A phenylalanine on one of the target's helices marked this site, with glutamate and arginine side chains nearby and a loop of mixed hydrophobic and acidic residues alongside. The target was an ATP-binding cassette domain-containing protein from Bacteroidota, and the binder an 83-residue minibinder. All structures, and all judgments of whether a mutation strengthened, weakened or preserved binding, were computed rather than measured.

Target sequence: MAFNPLHSSSAPRHTTENRPASHVNISVENLGKKFNREWIFRDLSFTFQSGQTYAITGPNGSGKSTLLQILWGQMPPSLGKVKYTSANGEMPSEEIYQHISVATPYLDLIDEFTLSEQLRFHFRLKSSRYAMSEVEMLEKMNLLHARNKYISNLSSGMKQRVKLALAFFSQAEVVFLDEPGTNLDNQAFEWYGEQLQNLPDNALVFIASNQAIEYPANAQKLDIMRFK

Starting binder: MTKKEKRKQVLKILIEDLKKYLKELNLSKEDKHLVKKLYKELDKIVENAEDENKFYQGIRLMKMMGLKFDLDEVIEEVEEAKK

This is the structural model for those sequences.
């Protein structure tokens, strides 16, 4: 078994008590979010099921990212509640982050890290979905040439590829992708599609996009404008 | 207490807990270098806590690093302390 480079001196294979869930559902009941006395959306009740891909659709500014941020626990709702469940019952709110991965404009890459340092730091905290060295990850991202660049010096397209790679390469039962095609050239977009297809069959996937090419044809669409 | 002051206090409590956690990990010399860089980022997050989105980005960062907490409980702790 290959050691993670960040753990080479300590030799444990697994240093967290993170326990993978076999299937994860998300239920929302009467969910709503209000900013400045205006409802972004309201009265959303739905159960998002393990193994399904959901496309959250609607025009820019309609609340797609807001809904995802509420679902992954970054932002509280104004009304209603969000509940994660697995085969072991309801998941405590403090454990949710062990089971999700996120690519979003709101994901914090650390500007003072180099790309290599960002990868090493991330995978010290999260288990990788695949057995890959840092070099292999960088090669799959087509970013090996940038390994020693500071995050602050990466182009927007390079940053987007890093965010997507972190979301796809992290071990998680739920994957949130917010405008995943943003700033991608054609080659990186094709790479994105391949990674999406390689996710496990039981993955619960959310894609917020107003571009149909960014999500699979069999994705279940949820038009956020229906909940205005 | 203003919303900015409350958010800053919440983040400071969580950062102190994170520092204790990281100290217990018996980090290598290279990992200690990364932690120093991380602390600079945490300072920026505290400075930007007035922005609600930046505050919640800080909350997410703490949870991604493995810090286990319930945000509502931390907020109640700050409110009860009154400063």
């Amino acid at each position: 078994m290959a050691f993670n480079p960040l753990h080479s001196s300590s030799a444990p294979r697994h240093t967290t008590e993170n326990r993978p869930a076999s299937h994860v559902n998300i239920s929302v009941e009467n969910l709503g979010k209000k900013f400045n006395r205006e409802w972004i959306f309201r009265d959303l009740s739905f159960t998002f099921q393990s193994g399904q891909t959901y496309a959250i659709t609607g025009p820019n500014g309609s609340g797609k990212s807001t809904l995802l941020q509420i679902l992954w626990g970054q932002m509280p709702p104004s009304l209603g509640k969000v509940k994660y469940t697995s085969a072991n019952g309801e998941m405590p709110s403090e454990e949710i982050y062990q089971h999700i991965s996120v690519a979003t404009p709101y994901l914090d890459l650390i500007d003072e890290f180099t790309l290599s340092e960002q990868l090493r730091f991330h995978f010290r905290l999260k288990s990788s979905r695949y057995a890959m060295s840092e070099v292999e990850m960088l090669e799959k991202m087509n970013l090996l040439h940038a390994r020693n660049k500071y995050i602050s010096n990466l182009s927007s397209g390079m940053k987007q590829r890093v965010k997507l790679a972190l979301a796809f390469f992290s071990q998680a039962e739920v994957v949130f992708l917010d405008e995943p095609g943003t700033n991608l050239d054609n080659q990186a977009f094709e790479w994105y599609g391949e990674q999406l297809q390689n996710l496990p069959d039981n993955a619960l996937v959310f894609i917020a996009s107003n571009q149909a090419i960014e999500y699979p044809a069999n994705a279940q669409k949820l038009d956020i404008m229906r909940f205005k | 207490m203003t919303k900015k002051e409350k958010r800053k206090q919440v983040l400071k409590i969580l950062i102190e807990d994170l520092k204790k956690y990281l100290k217990e990990l018996n980090l290598s010399k290279e990992d200690k270098h990364l932690v120093k860089k991380l602390y600079k980022e945490l300072d920026k997050i505290v400075e930007n806590a007035e922005d609600e989105n930046k505050f919640y980005q800080g909350i997410r960062l703490m949870k991604m690093m493995g810090l286990k907490f319930d945000l509502d409980e931390v907020i109640e702790e700050v409110e009860e302390a009154k400063k």

In the starting design, the first incumbent, the binder's second helix lay across target Ile110, Glu112, Phe113, Glu117 and that phenylalanine, Phe121, and formed salt bridges to Arg120 and Arg124. Its third helix reached target Gln74, Tyr97 and Asp108.

The first step was D31V, and the predicted change in binding was a large decrease. Binder Asp31 had formed a salt bridge with target Arg124; with valine, the binder could not be placed reliably. A branched, nonpolar side chain may be a poor neighbour for that arginine.

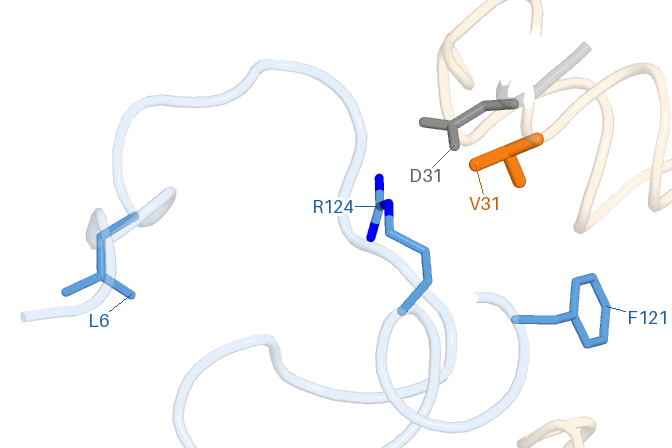
D31V near target Phe121 and Arg124, with the old side chain gray, the new one orange and target residues blue. Here and below, any dashes link polar atoms that lie close in one sampled model; the discussion ignores those that don't recur across predictions.

The L38R variant was modelled to engage the target far less strongly than the incumbent did. Binder Leu38 had rested on target Phe121, and no convincing complex survived its replacement, probably because burying a charge against this hydrophobic surface is costly.

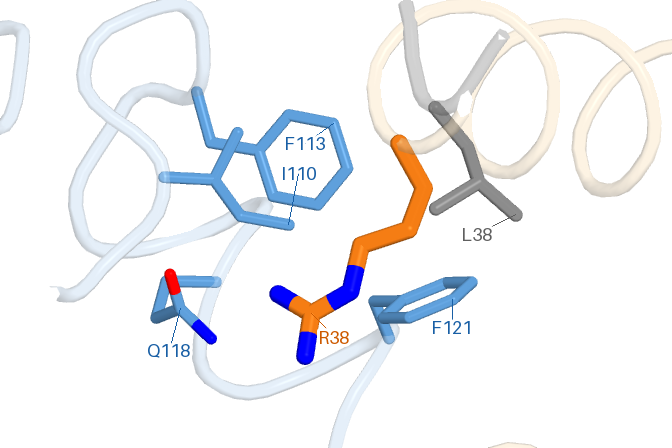
L38R with target Ile110, Phe113 and Phe121.

Applied to the incumbent, L27D was predicted to be binding-neutral. Leu27, in a binder loop, had only grazed target Arg124, and aspartate found no lasting partner despite its complementary charge. The binder shifted, and the mutation was not kept.

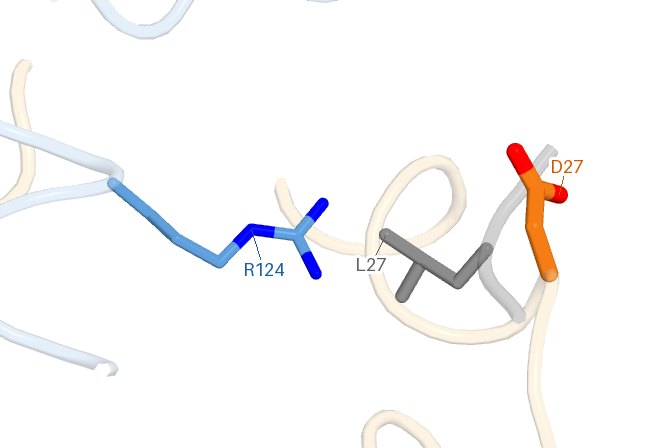
L27D beside target Arg124.

For L25Y, K37G and N53F together, predicted affinity was severely compromised, with no dependable binding mode. Binder Leu25 and Asn53 had been marginal contacts, whereas Lys37 had hydrogen-bonded to the backbone of target Glu112, lain against Phe113 and paired with Glu117. Glycine forfeits all that and tends to destabilize helices, making K37G the likeliest cause, though it was not isolated.

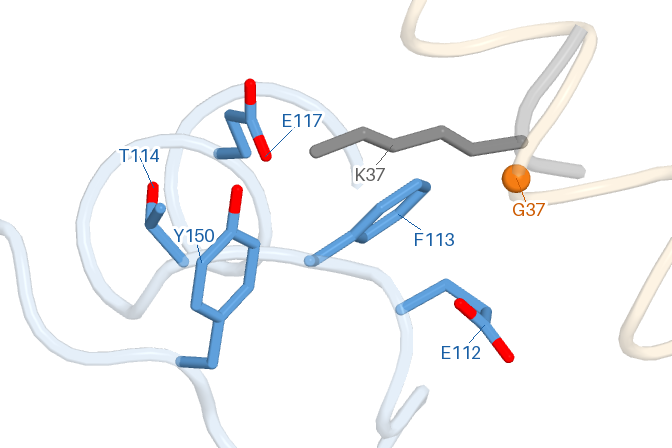
K37G with target Glu112, Phe113 and Glu117.

Combining L38K, E41K and R60Q gave a large decrease in computed binding and left the binder's placement uncertain. The original side chains had touched target Phe121, Ile110, and Tyr97 with Val102, respectively. Another positive charge at binder position 38 recalled L38R, but the other mutations may have contributed.

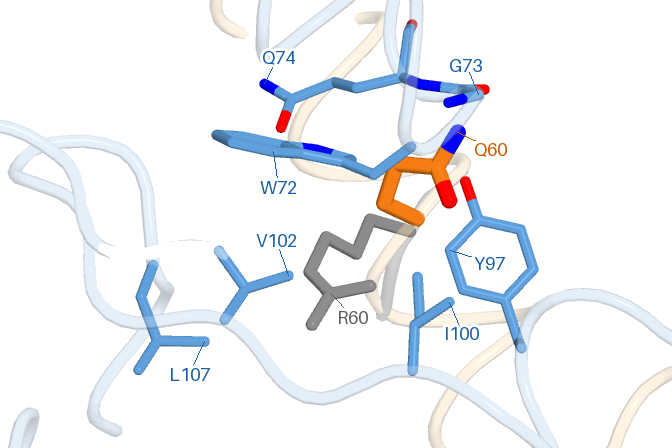
R60Q, overlaid on the earlier design's pose, with target Gln74, Tyr97 and Val102.

The M65F variant was expected to engage the target about as strongly as the incumbent. The new ring preserved methionine's contacts with target Phe121 and Leu125 and added Ile110, while the binder shifted and its Lys37 stopped packing against target Glu117. Either hydrophobic residue seemed acceptable, and methionine stayed.

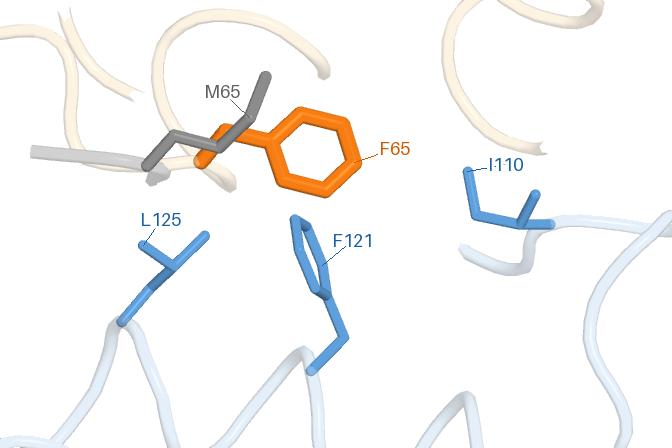
M65F with target Ile110, Phe121 and Leu125.

In the next step, D70L strongly disfavored binding in the prediction. Asp70, in a binder loop, had no persistent target contact, yet the variant could not be positioned with confidence. The contacts do not explain this.

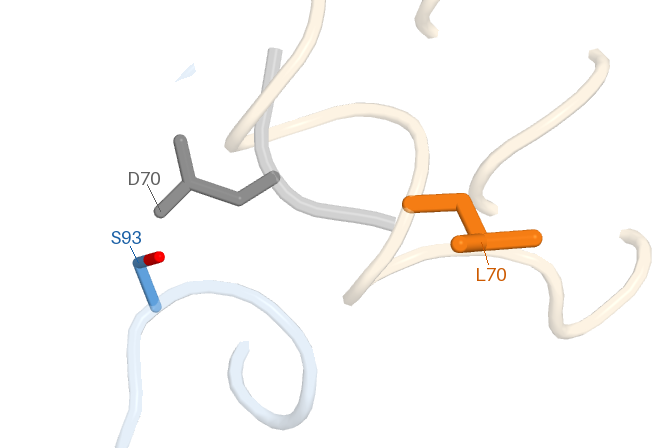
D70L, overlaid on the earlier design's pose, with target Ser93.

With R60A, predicted affinity improved, and this variant became the incumbent. Binder Arg60 had leaned on target Tyr97 and Val102; alanine met Gln74 instead. The binder repositioned, its Asp17 hydrogen-bonding to target His7 and its Lys68 reaching target Glu94 and Glu95. The benefit may have come from that resettling more than from alanine's own contact.

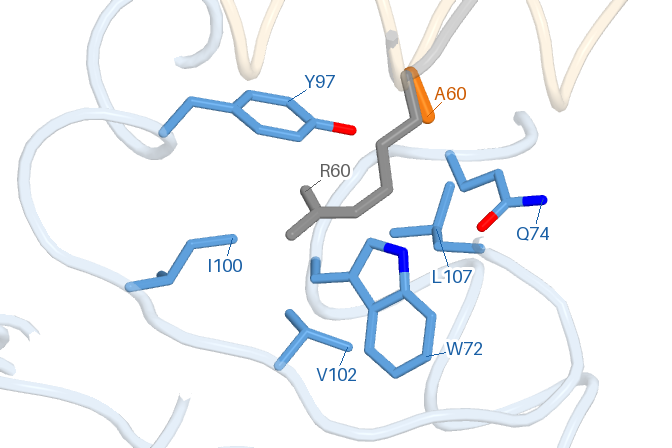
R60A with target Gln74, Tyr97 and Val102.

For L38V, the computed change in binding was an increase, and valine was carried forward. Where leucine had touched only target Phe121, valine touched both Phe113 and Phe121. The binder moved again, giving up its contacts with target His7 and Glu95 and one salt bridge to Arg120. A shorter hydrophobic side chain plausibly seated the helix better against the two rings.

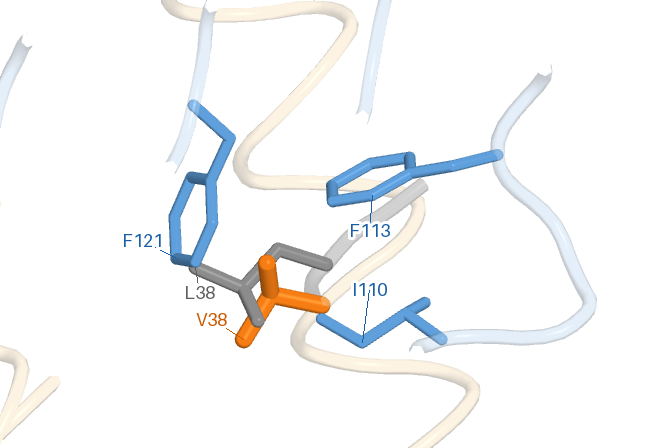
L38V with target Ile110, Phe113 and Phe121.

The K63I variant was modelled to bind about as well as the incumbent and was set aside. Isoleucine kept lysine's contact with target Tyr97 but exchanged a hydrogen bond to the Gly73 backbone for packing against Gln74, in a shifted pose. The gains and losses apparently balanced.

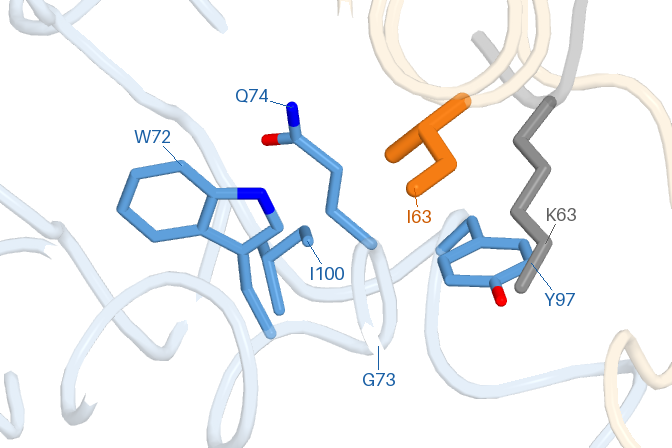
K63I with target Gly73, Gln74 and Tyr97.

Introduced into the incumbent, L34K was predicted to disfavor binding heavily, and no credible pose emerged. Binder Leu34 had nestled among target Phe113, Glu117 and Phe121. The nearby glutamate presumably could not compensate for putting a charge into that largely nonpolar space.

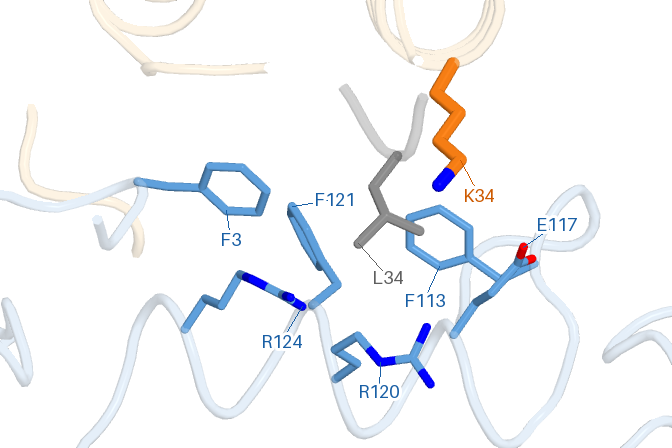
L34K, overlaid on the earlier design's pose, with target Phe113, Glu117 and Phe121.

Expected affinity for E41H was improved, so histidine joined the incumbent. It retained glutamate's contact with target Ile110 and added packing and a hydrogen bond to Glu112. Replacing a negative charge with a hydrogen-bond donor probably suited this acidic loop.

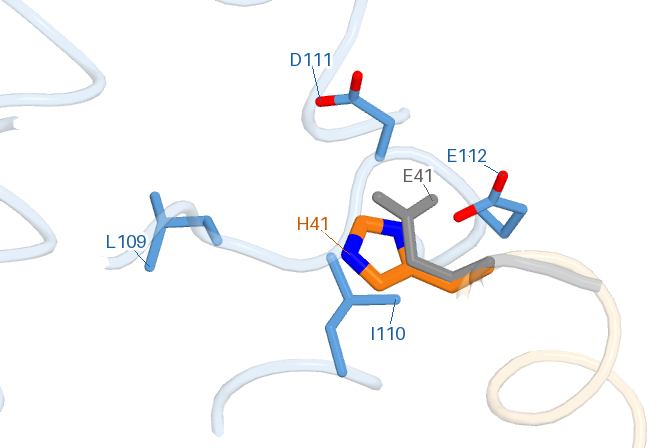
E41H with target Ile110, Asp111 and Glu112.

D31S produced essentially no change in predicted binding and was not retained. Serine lost the salt bridge and merely brushed target Arg124, while binder Gln57 gained a hydrogen bond to the backbone of target Asp108. The bridge therefore looked dispensable here, suggesting that valine's earlier penalty reflected its shape or nonpolarity, although the incumbent had changed since.

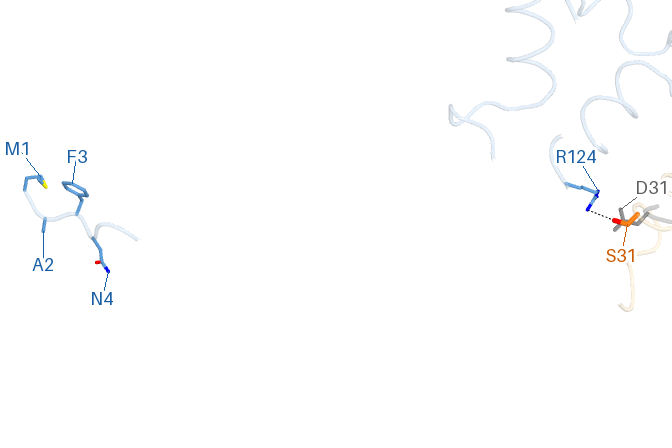
D31S with target Phe3, Asn4 and Arg124.

The variant carrying Q57F, A60R and M64E was computed to engage the target more strongly than the incumbent, and replaced it. Binder Phe57 gave up glutamine's contacts with target Tyr106, kept Leu107 and added Asp108. The restored binder Arg60 returned to target Tyr97, which binder Glu64 touched just as methionine had. Aromatic packing may have helped, as might pairing of Arg60 and Glu64 a helical turn apart, but no single mutation can be credited.

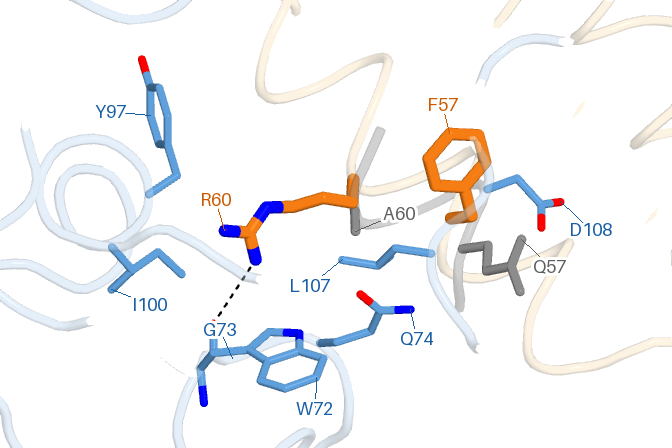
Q57F and A60R with target Gln74, Tyr97, Leu107 and Asp108.

Applied together, D31W, H33Y and K37R disfavored modelled binding. Tryptophan traded the salt bridge to target Arg124 for packing that extended to Leu6 and Phe121. Tyrosine lost histidine's hydrogen bond to target Glu117, while arginine preserved most of lysine's interactions. Binder Leu34 also lost touch with target Phe121, so the added bulk may have disturbed the helix's seating.

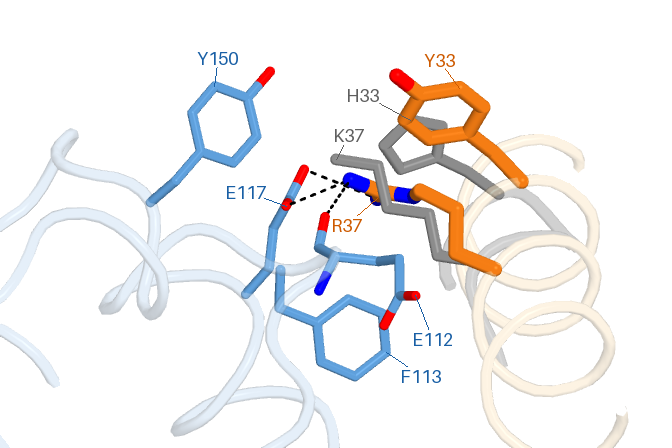
K37R and H33Y with target Glu112, Phe113 and Glu117.

Predicted affinity for Y21E was effectively unaltered, and the incumbent stood. Tyr21, on the binder's first helix, had no stable partner, and glutamate only skimmed target Leu6. New contacts from binder Leu22 and Leu25 to that same leucine brought no evident benefit.

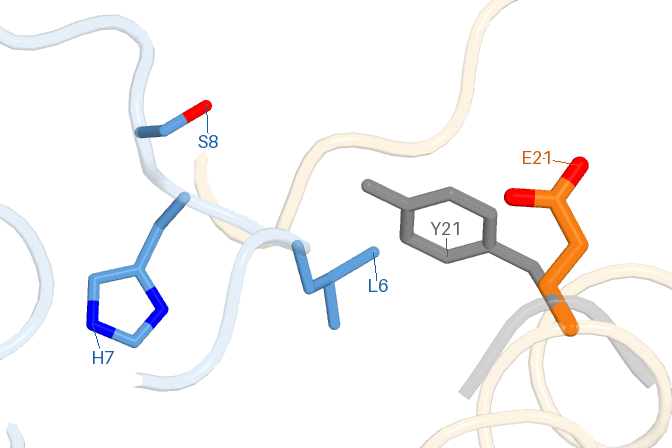
Y21E with target Leu6, His7 and Ser8.

For V38F, the computed change in binding was a large decrease. The ring touched target Ile110 and Phe121 but lost valine's contact with Phe113. Binder Leu61 also came away from target Phe121, and binder Lys44 stopped packing against target Glu112. Phenylalanine was probably too large to let its neighbours settle.

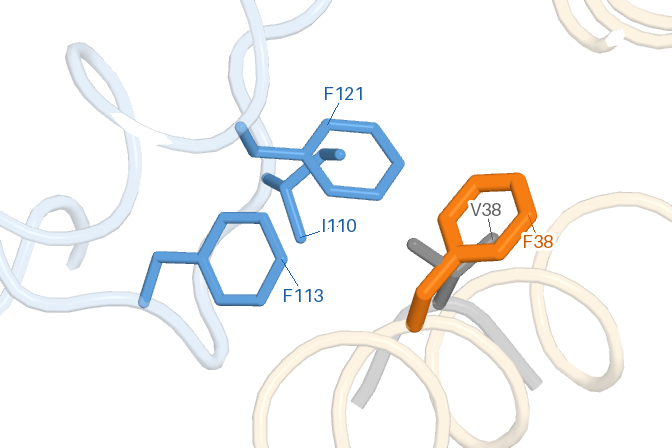
V38F with target Ile110, Phe113 and Phe121.

The F57Y variant was predicted to hold the target about as strongly as the incumbent, and was not adopted. Tyrosine stayed against target Leu107 and hydrogen-bonded to the Asp108 backbone, but binder His41 and Lys44 lost packing against target Glu112, perhaps cancelling any gain.

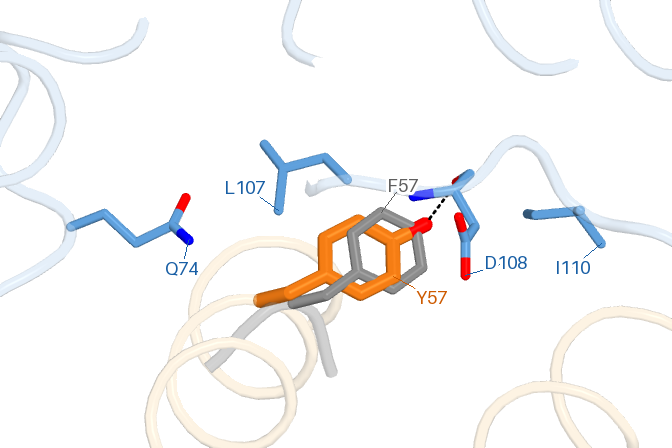
F57Y with target Gln74, Leu107 and Asp108.

The best design overall differed from the start by L38V, E41H, Q57F and M64E, with arginine back at position 60. Its predicted binding was far better than the starting design's, and its interface was modelled with confidence.

Final binder: MTKKEKRKQVLKILIEDLKKYLKELNLSKEDKHLVKKVYKHLDKIVENAEDENKFYFGIRLMKEMGLKFDLDEVIEEVEEAKK

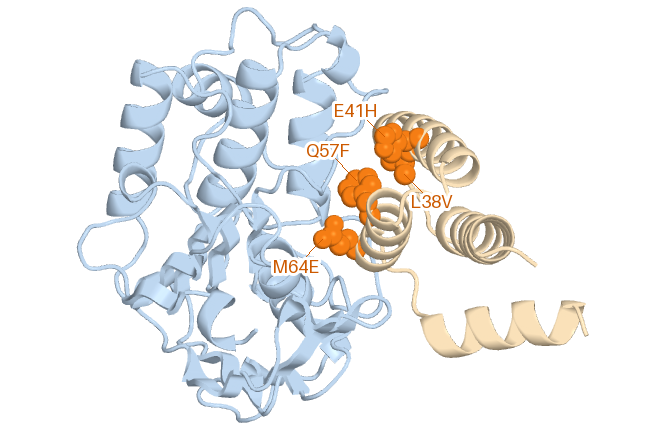
The whole final complex, with the target pale blue, the binder pale orange and side chains that differ from the start as orange spheres.

Overall, the predictions favored a binder whose second helix laid modest hydrophobic side chains, Leu34 and Val38, against target Phe113 and Phe121, supported by binder Leu61 and Met65. Around that core they favored partners for target Glu112 and Glu117, notably binder Lys37 and a hydrogen-bonding His41. On the third helix they accepted phenylalanine or tyrosine at position 57 against target Leu107, in company with binder Arg60 and Glu64 against target Tyr97. Binder position 31, beside target Arg124, fared best when small and polar. The things to avoid in the binder were positive charge at 34 or 38, a bulky ring at 38, valine at 31, probably glycine at 37 and, for reasons the contacts did not reveal, leucine at 70.